# A helical minibinder on the sheet of a DUF1934 protein

The target was a DUF1934 domain-containing protein from Solobacterium. Its binding site was a surface of β-strands and adjoining loops, where hydrophobic side chains lay among polar and charged ones.

Target sequence: MRISVKLIQYDLLEDKKQILLETNALYDGNTLRYREGNDGGFHQVYFGDDLISFERKADVHTKITLFDDKNGESTVDSQYGKMYMHTKLCHAERCDEYWSVEYQLISNDEVILHQKLRWEFTPVKNI

Starting binder, 90 residues: HISKEFKELAEKAAEAAAGNAEGVIDYLEKTIDPDKPTPLTFKLALELGNLAFEFVDELKKNGMKLSKEDFEKILKAAQKVAAKYFLFKQ

A model of the two together, with the target as the first chain:
């Protein structure tokens, strides 16, 4: 099913908000797929009962996995090497209008980043 | 193994810092800007994420005297700069 998605990022440590993108996406129950534009990265978001993951394939490949009952992973894979951090799911919520995921990136038992991602869904505009 | 460019980043951060942790953090945030990516800043951001301890060690080699608190602040900031560089586009 085609939908319009607006991706909003909230930095909860610095109390900042920005719209990362607004584009058409393919929605398939628990999976959302979209591009950042014609030449942009490809995104795949999975929002299941026991696993949330989001993946960006571009000049780098990034993947975040979030589990309800244990720490997850964040990986960056690039031509210059790889980077790895732990993740912790803080809160997740989904309904017909949006998906919302709040999580932390953790390294050496320190919270490095605390953010919320919100995918807001609207019908694709008919002309 | 650390790159020549990574050593130069630490040298310049130590020079800009005026001897304090906040100066290093400010330099990193302004230099490794996720909104102005280049091949060089891409490579440096990746190295900061993986080699943050080595970055602080290079600061010491460039004459900075760092308390345990300053070390931890800079370490966290280096990892945060790297995370923001790659993960703000999620």
């Amino acid at each position: 099913m085609r939908i319009s998605v607006k991706l909003i990022q909230y930095d909860l440590l610095e109390d900042k908000k920005q719209i990362l993108l607004e584009t058409n996406a393919l929605y398939d129950g628990n999976t959302l797929r979209y591009r950042e534009g014609n030449d942009g990265g490809f995104h795949q978001v999975y929002f299941g009962d026991d696993l949330i993951s989001f993946e960006r394939k571009a000049d780098v490949h990034t993947k975040i996995t979030l589990f309800d009952d244990k720490n997850g992973e964040s990986t960056v894979d690039s031509q210059y090497g790889k980077m790895y951090m732990h993740t912790k799911l803080c809160h997740a919520e989904r309904c017909d209008e949006y998906w919302s995921v709040e999580y932390q990136l953790i390294s050496n038992d320190e919270v490095i980043l605390h953010q919320k991602l919100r995918w807001e869904f609207t019908p694709v505009k008919n002309i | 193994h650390i790159s020549k460019e990574f050593k130069e980043l630490a040298e310049k951060a130590a020079e800009a810092a005026a001897g304090n942790a906040e100066g290093v953090i400010d330099y990193l945030e302004k230099t490794i800007d996720p909104d102005k990516p280049t091949p060089l800043t891409f490579k440096l951001a990746l190295e900061l994420g993986n080699l943050a301890f080595e970055f602080v060690d290079e600061l010491k080699k460039n004459g900075m005297k760092l308390s345990k608190e300053d070390f931890e602040k800079i370490l966290k900031a280096a990892q945060k700069v790297a995370a923001k560089y790659f993960l703000f586009k999620q």

The binder met this site mainly through two helices. Helix 3 lay along the target's Y80 loop and the strand following it, while helix 4 crossed target V76, M83, M85 and L105 and reached the acidic pair D11 and E14. All structures and effects on binding described here were predicted by computation, and none was measured in a laboratory. Each variant was made from, and compared with, the best design up to that point, called the reference.

## The faces of helices 3 and 4

The first substitution, A82→L, enlarged a helix 4 alanine that only grazed target M83. The variant ranked worse than the start. No reliable pose emerged for it, so the idea that leucine crowded the interface remained a conjecture.

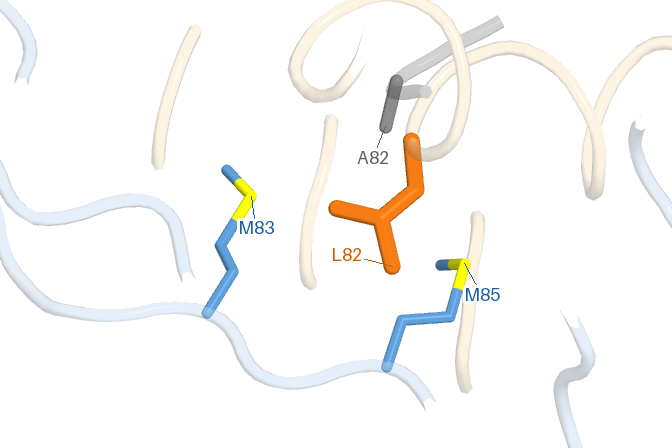
A82→L beside target M83 and M85, with the old side chain in gray, the new one in orange and target residues in blue. In every panel, a dashed line is a polar contact in that particular model; the text goes by what most predictions agree on, which may be fewer bonds.

In helix 3, L46→Y replaced a leucine resting on target Y80 and G81. The ranking hardly moved, and leucine stayed. Tyrosine kept both contacts and hydrogen-bonded to the backbone of Y80, but binder N50 lost its bond to the backbone of target K82. The gain and loss may have cancelled.

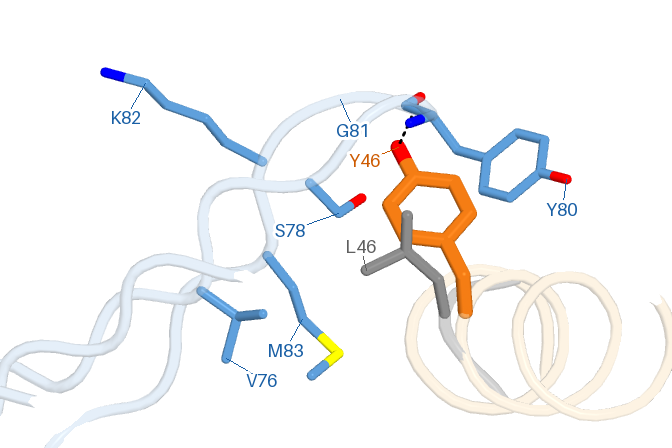
L46→Y near target Y80, G81 and K82.

K80→R exchanged a helix 4 lysine that formed a salt bridge with target E14. This gave a better predicted binder, which became the reference. Arginine paired with both D11 and E14 of the target and lay against E14, I112 and L113. Its broad guanidinium group probably served two neighbouring carboxylates more readily than a single amino group could.

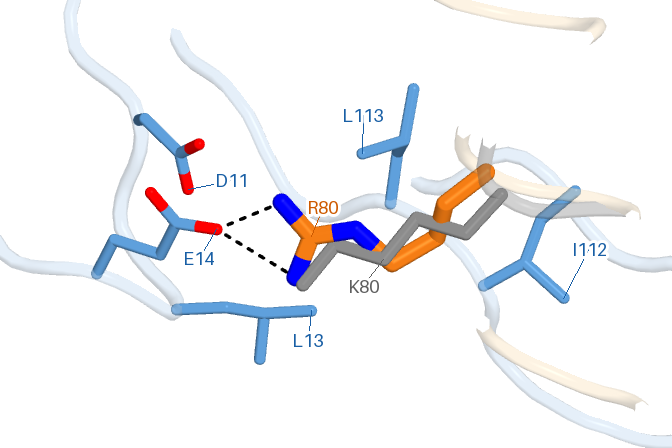
K80→R among target D11, E14, I112 and L113.

One turn along, A83→K put a long, charged side chain where alanine had nestled against target M85 and L113. The variant ranked far worse and could not be placed on the target with confidence. A likely explanation was that this hydrophobic spot offered neither room for lysine nor water for its charge.

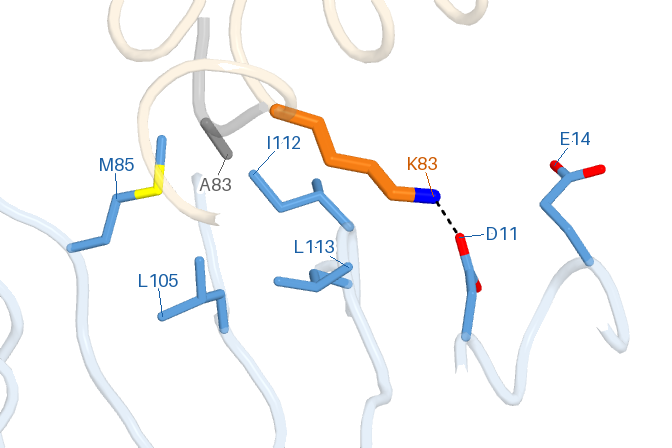
A83→K with target M85, L105, I112 and L113.

Q79→H altered a helix 4 glutamine that hydrogen-bonded to target S107 and touched I112. It ranked level with the reference and was not kept. Histidine reproduced both interactions, apparently making it an equivalent partner for this part of the sheet.

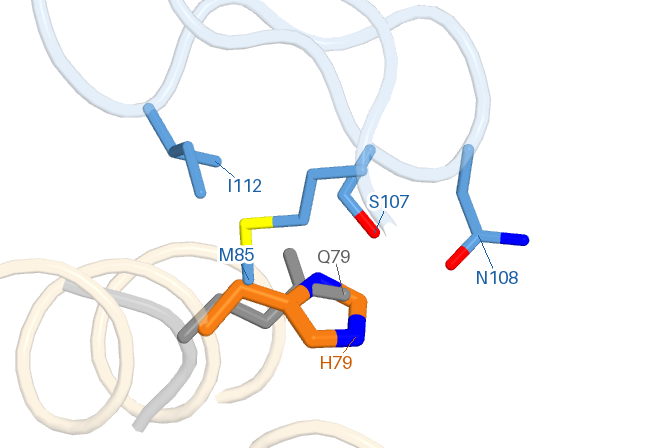
Q79→H next to target S107 and I112.

## The C-terminal tail and the Y80 loop

In the binder's tail, K89→R replaced a lysine in marginal contact with target Q18. Predicted binding was essentially unchanged, so lysine remained. Arginine formed a salt bridge with target D59, but an ion pair made from a flexible tail may barely repay the cost of ordering and desolvating it.

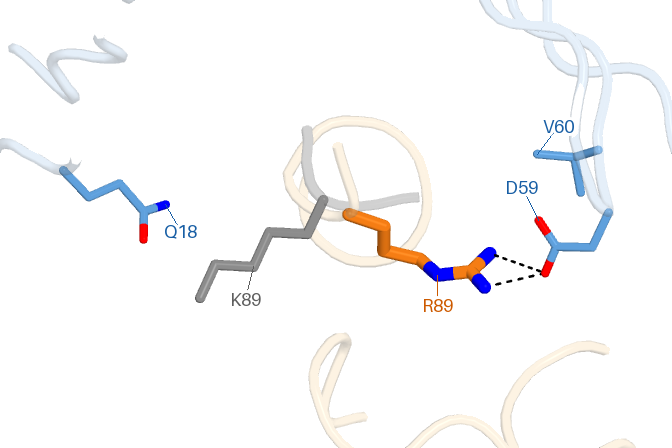
K89→R with target Q18, D59 and V60.

F42→E introduced an acid into helix 3, where phenylalanine had leaned on target V60, S78 and Y80. The variant ranked far better and took over as the reference, with R80 retained. Glutamate still touched Y80 and now hydrogen-bonded to S78, suggesting that this hydroxyl was better matched by an acceptor than by a ring. The helices may also have settled more closely, since binder L46 reached target K82, binder F86 reached target V60, and binder Q90 gained a backbone hydrogen bond to target H43.

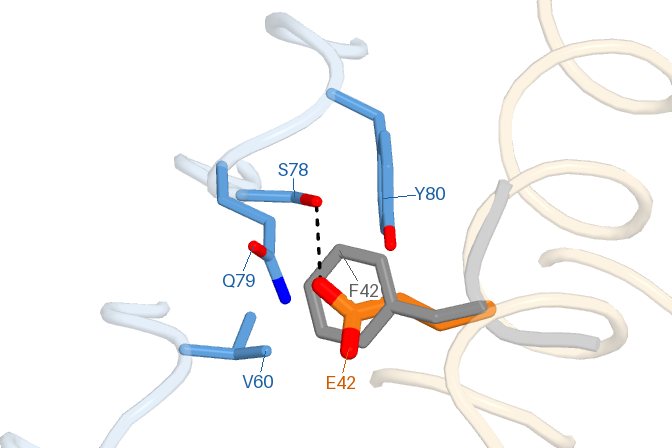
F42→E facing target V60, S78 and Y80.

Q90→S shortened the binder's last residue, which, besides that bond to H43, hydrogen-bonded to target T62 and touched I64. The result was neither a better nor a poorer predicted binder, and glutamine stayed. Serine gave up those partners and lay against target L20, implying that the exact anchoring of the terminus mattered little.

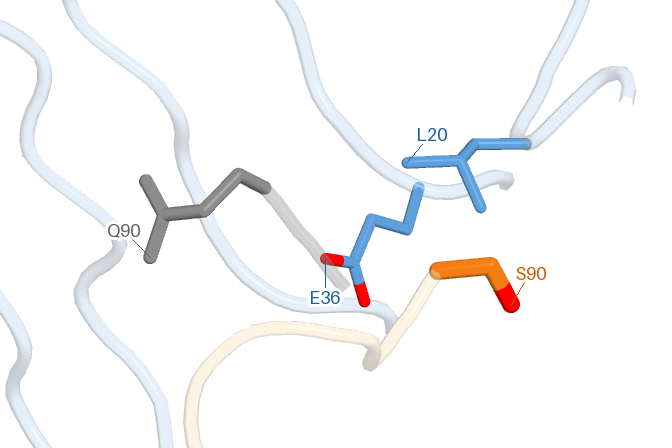
Q90→S near target L20 and E36, with the old binder superimposed on the new pose.

L46→Y was then made in the binder carrying E42 and R80, where the leucine contacted target Y80, G81, K82 and M83. This time it ranked far worse. Tyrosine again bonded to the Y80 backbone, but neither it nor binder N50 touched M83, the tail's bond to target H43 disappeared, and binder E29 approached the similarly charged target E14. The interface as now seated seemed less able to accommodate the ring it had tolerated earlier.

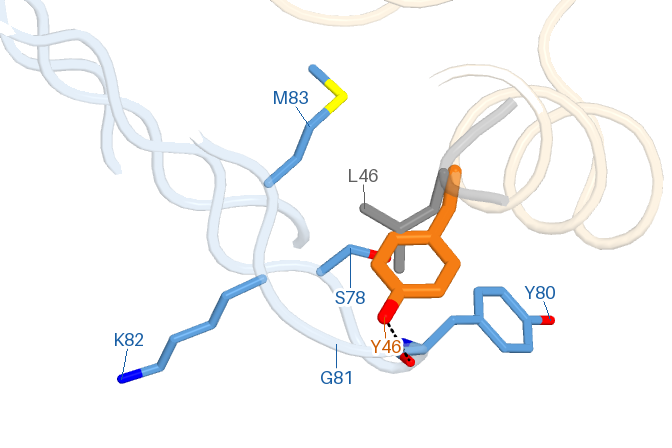
L46→Y along target Y80, G81, K82 and M83.

F88→G removed a tail side chain that merely brushed target Q9, Q18 and L20. The variant ranked better, and G88 joined E42 and R80 in the reference. Glycine made only glancing contact with target Q9, L113 and Q115, so the contacts did not explain the gain. Shedding a poorly buried ring, or freeing the backbone to turn after helix 4, may have helped.

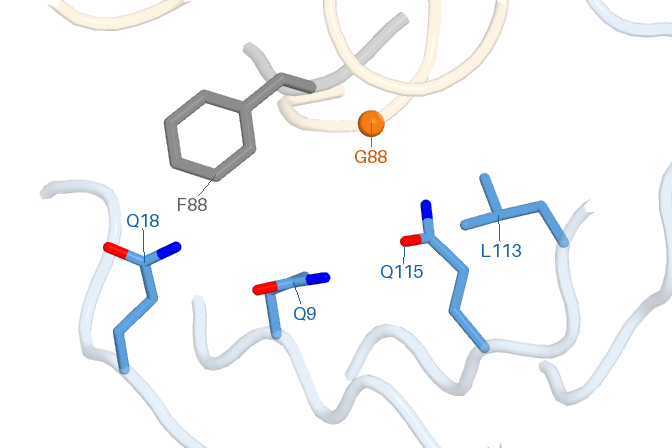
F88→G near target Q9, Q18, L113 and Q115.

## Helix 3 along the target's loop and strand

L46→M put a flexible thioether in place of the leucine spanning target Y80 to M83. The two designs ranked alike, and leucine was retained. Methionine preserved those contacts and added target V76, consistent with a site that accepted either aliphatic shape.

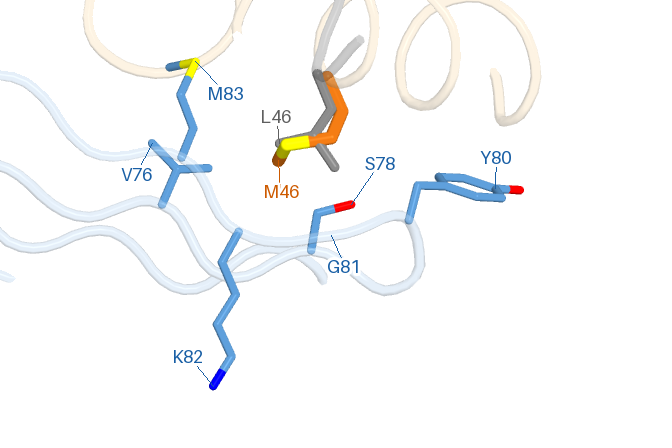
L46→M beside target V76 and the stretch from Y80 to M83.

L46→E placed a carboxylate on the same stretch, again at the expense of leucine. A far poorer predicted binder resulted. Glutamate touched only target Y80 and G81, and binder E42 lost its bond to target S78, although binder K84 gained a salt bridge with target D11. Partly burying a charge, one turn from another glutamate, was probably costly.

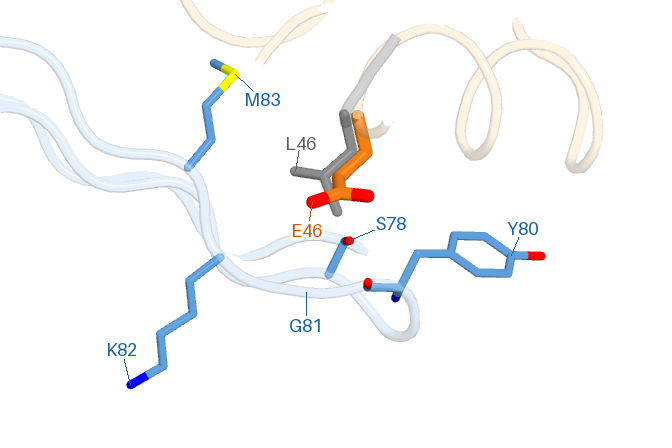
L46→E with target S78, Y80, G81 and M83.

E42→F restored the original ring in place of the glutamate, which bonded to target S78, touched V60 and Y80, and sat near the acidic D59. The reversal ranked far worse. Phenylalanine covered V60, S78 and Y80 without a hydrogen bond, and binder L46 withdrew from target K82 and M83. This supported the inference that the polar contact helped seat helix 3, despite the nearby negative charge.

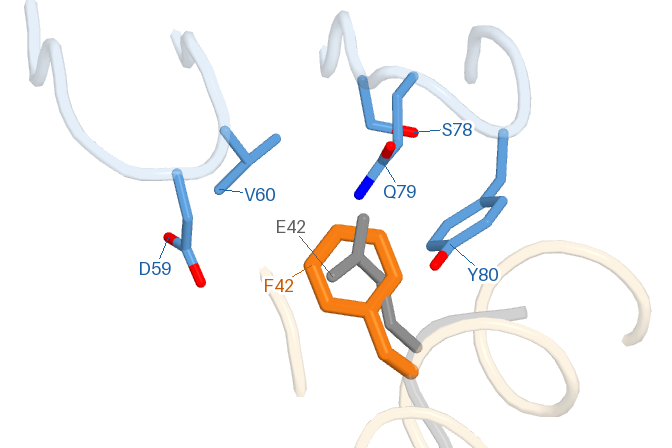
E42→F among target D59, V60, S78 and Y80.

Earlier in helix 3, P39→Y replaced a proline that scarcely reached target Y80. It made no appreciable difference to the ranking and was not adopted. Tyrosine only skimmed target Q79 and Y80, suggesting that the position was too peripheral for extra bulk to count.

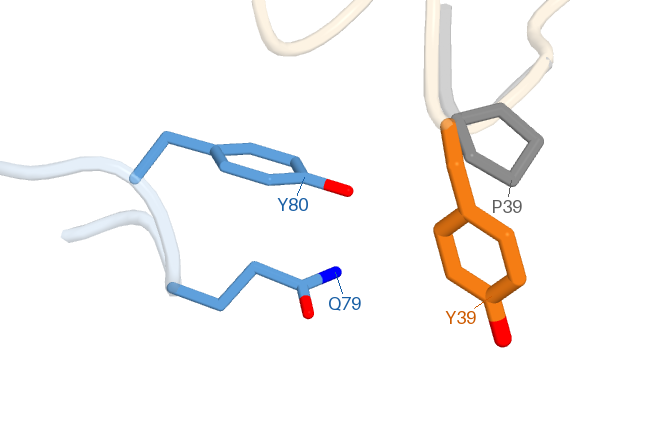
P39→Y beside target Q79 and Y80.

## Across the sheet, from S107 to V60

Q79→V removed the binder amide that bonded to target S107, at a position also touching I112. The variant ranked on a par with the reference, which kept glutamine. Valine held only I112, while binder A83 and K84 gained contact with target L113. Either the hydrogen bond contributed little or the added packing made up for it.

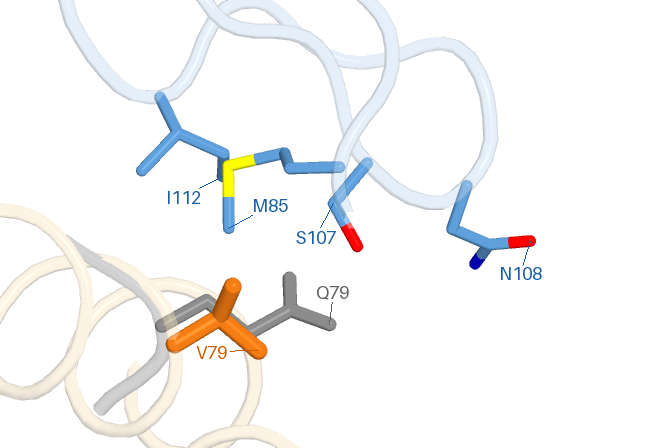
Q79→V with target M85, S107 and I112.

L87→Q made a helix 4 side chain polar where leucine had sat among target T62, I64, V76 and L105. It was a poorer predicted binder. Glutamine hydrogen-bonded to target S74 and touched L105 and L113, but left the rest of the patch. The new bond apparently failed to repay the lost hydrophobic contact.

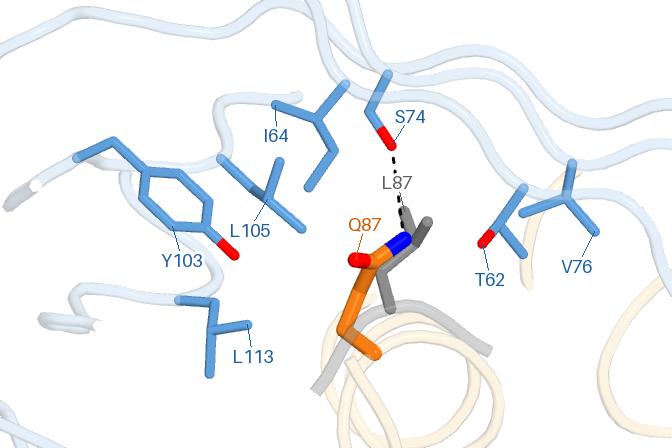
L87→Q among target T62, I64, S74, V76 and L105.

On helix 3, E42→I substituted a branched hydrocarbon for the glutamate that bonded to target S78 and touched V60 and Y80. This variant ranked worse. Isoleucine retained only Y80. As with phenylalanine, the missing hydrogen bond offered a plausible reason, which argued against ring size being the sole issue here.

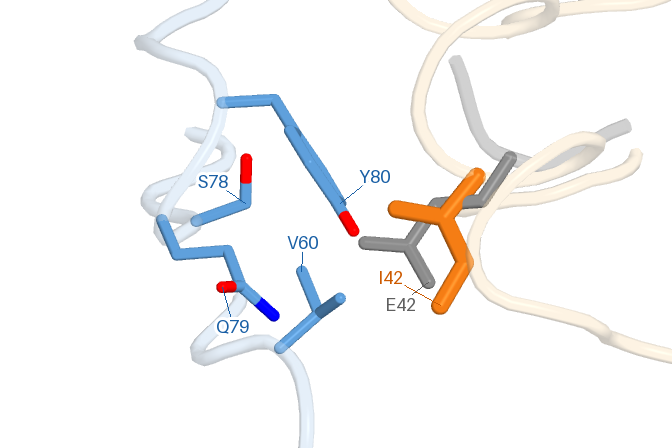
E42→I facing target V60, S78 and Y80.

F86→N exchanged the helix 4 ring lying on target V60 and V76 for a small amide. The design ranked far worse than the reference. Asparagine touched target V76 and M83 but not V60, and the bonds from binder E42 to target S78 and from the tail to target H43 were lost. The ring probably both covered the valines and steadied the surrounding interface.

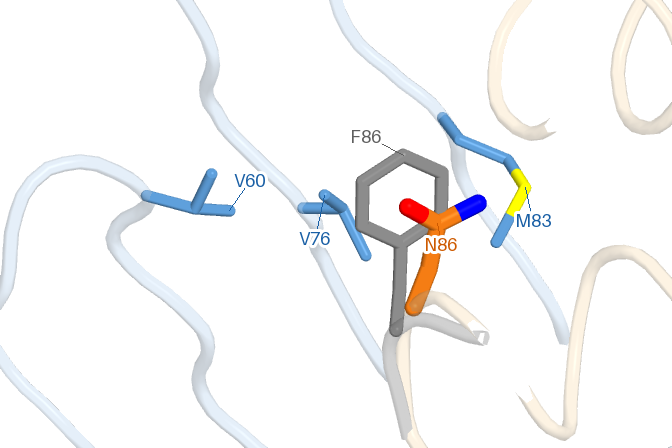
F86→N over target V60, V76 and M83.

L87→P put proline in place of the leucine contacting target T62, I64, V76 and L105. The outcome was a far poorer predicted binder. Only the L105 contact survived, and binder E42 lost its hold on target S78 and Y80. Like glutamine, proline covered less of the patch, and it may also have distorted helix 4, which would account for the larger penalty.

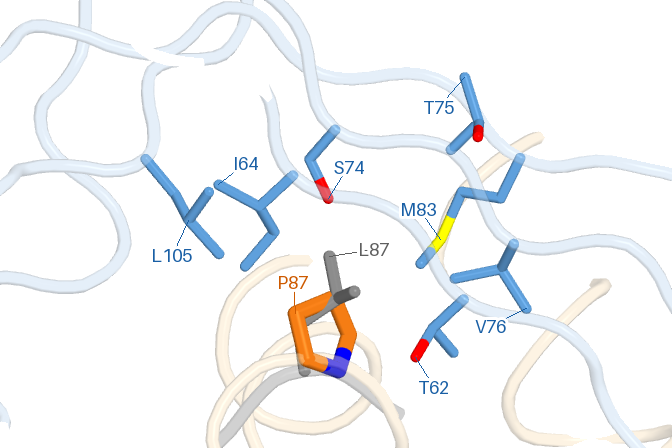
L87→P with target T62, I64, V76 and L105.

## The interface as a whole

The best design carried F42→E/K80→R/F88→G. It ranked far better than the start, and its interface was predicted with confidence.

Final binder sequence: HISKEFKELAEKAAEAAAGNAEGVIDYLEKTIDPDKPTPLTEKLALELGNLAFEFVDELKKNGMKLSKEDFEKILKAAQRVAAKYFLGKQ

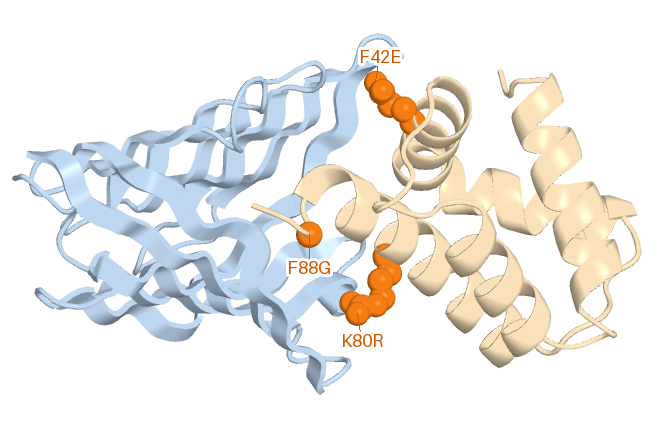
The final complex, with the target in pale blue, the binder in pale orange and the side chains that differ from the start as orange spheres.

The predictions favored a hydrophobic centre flanked by specific polar contacts. At the centre, binder F86 covered target V60 and V76, and binder L87 filled the patch formed by target T62, I64, V76 and L105. Alanine suited binder positions 82 and 83, opposite the target's methionines, and leucine or methionine suited position 46. On one flank, glutamate at binder position 42 engaged target S78; on the other, arginine at position 80 bridged target D11 and E14. Glycine was preferred to phenylalanine at binder position 88, while positions 39, 79, 89 and 90 were indifferent to the substitutions tried, even when a hydrogen bond or salt bridge came or went.

The same predictions disfavored larger residues at binder positions 82 and 83, hydrophobic ones at 42, polar amides at 86 and 87, and proline at 87. At position 46 they argued against an acid and, once E42 and R80 were in place, against tyrosine.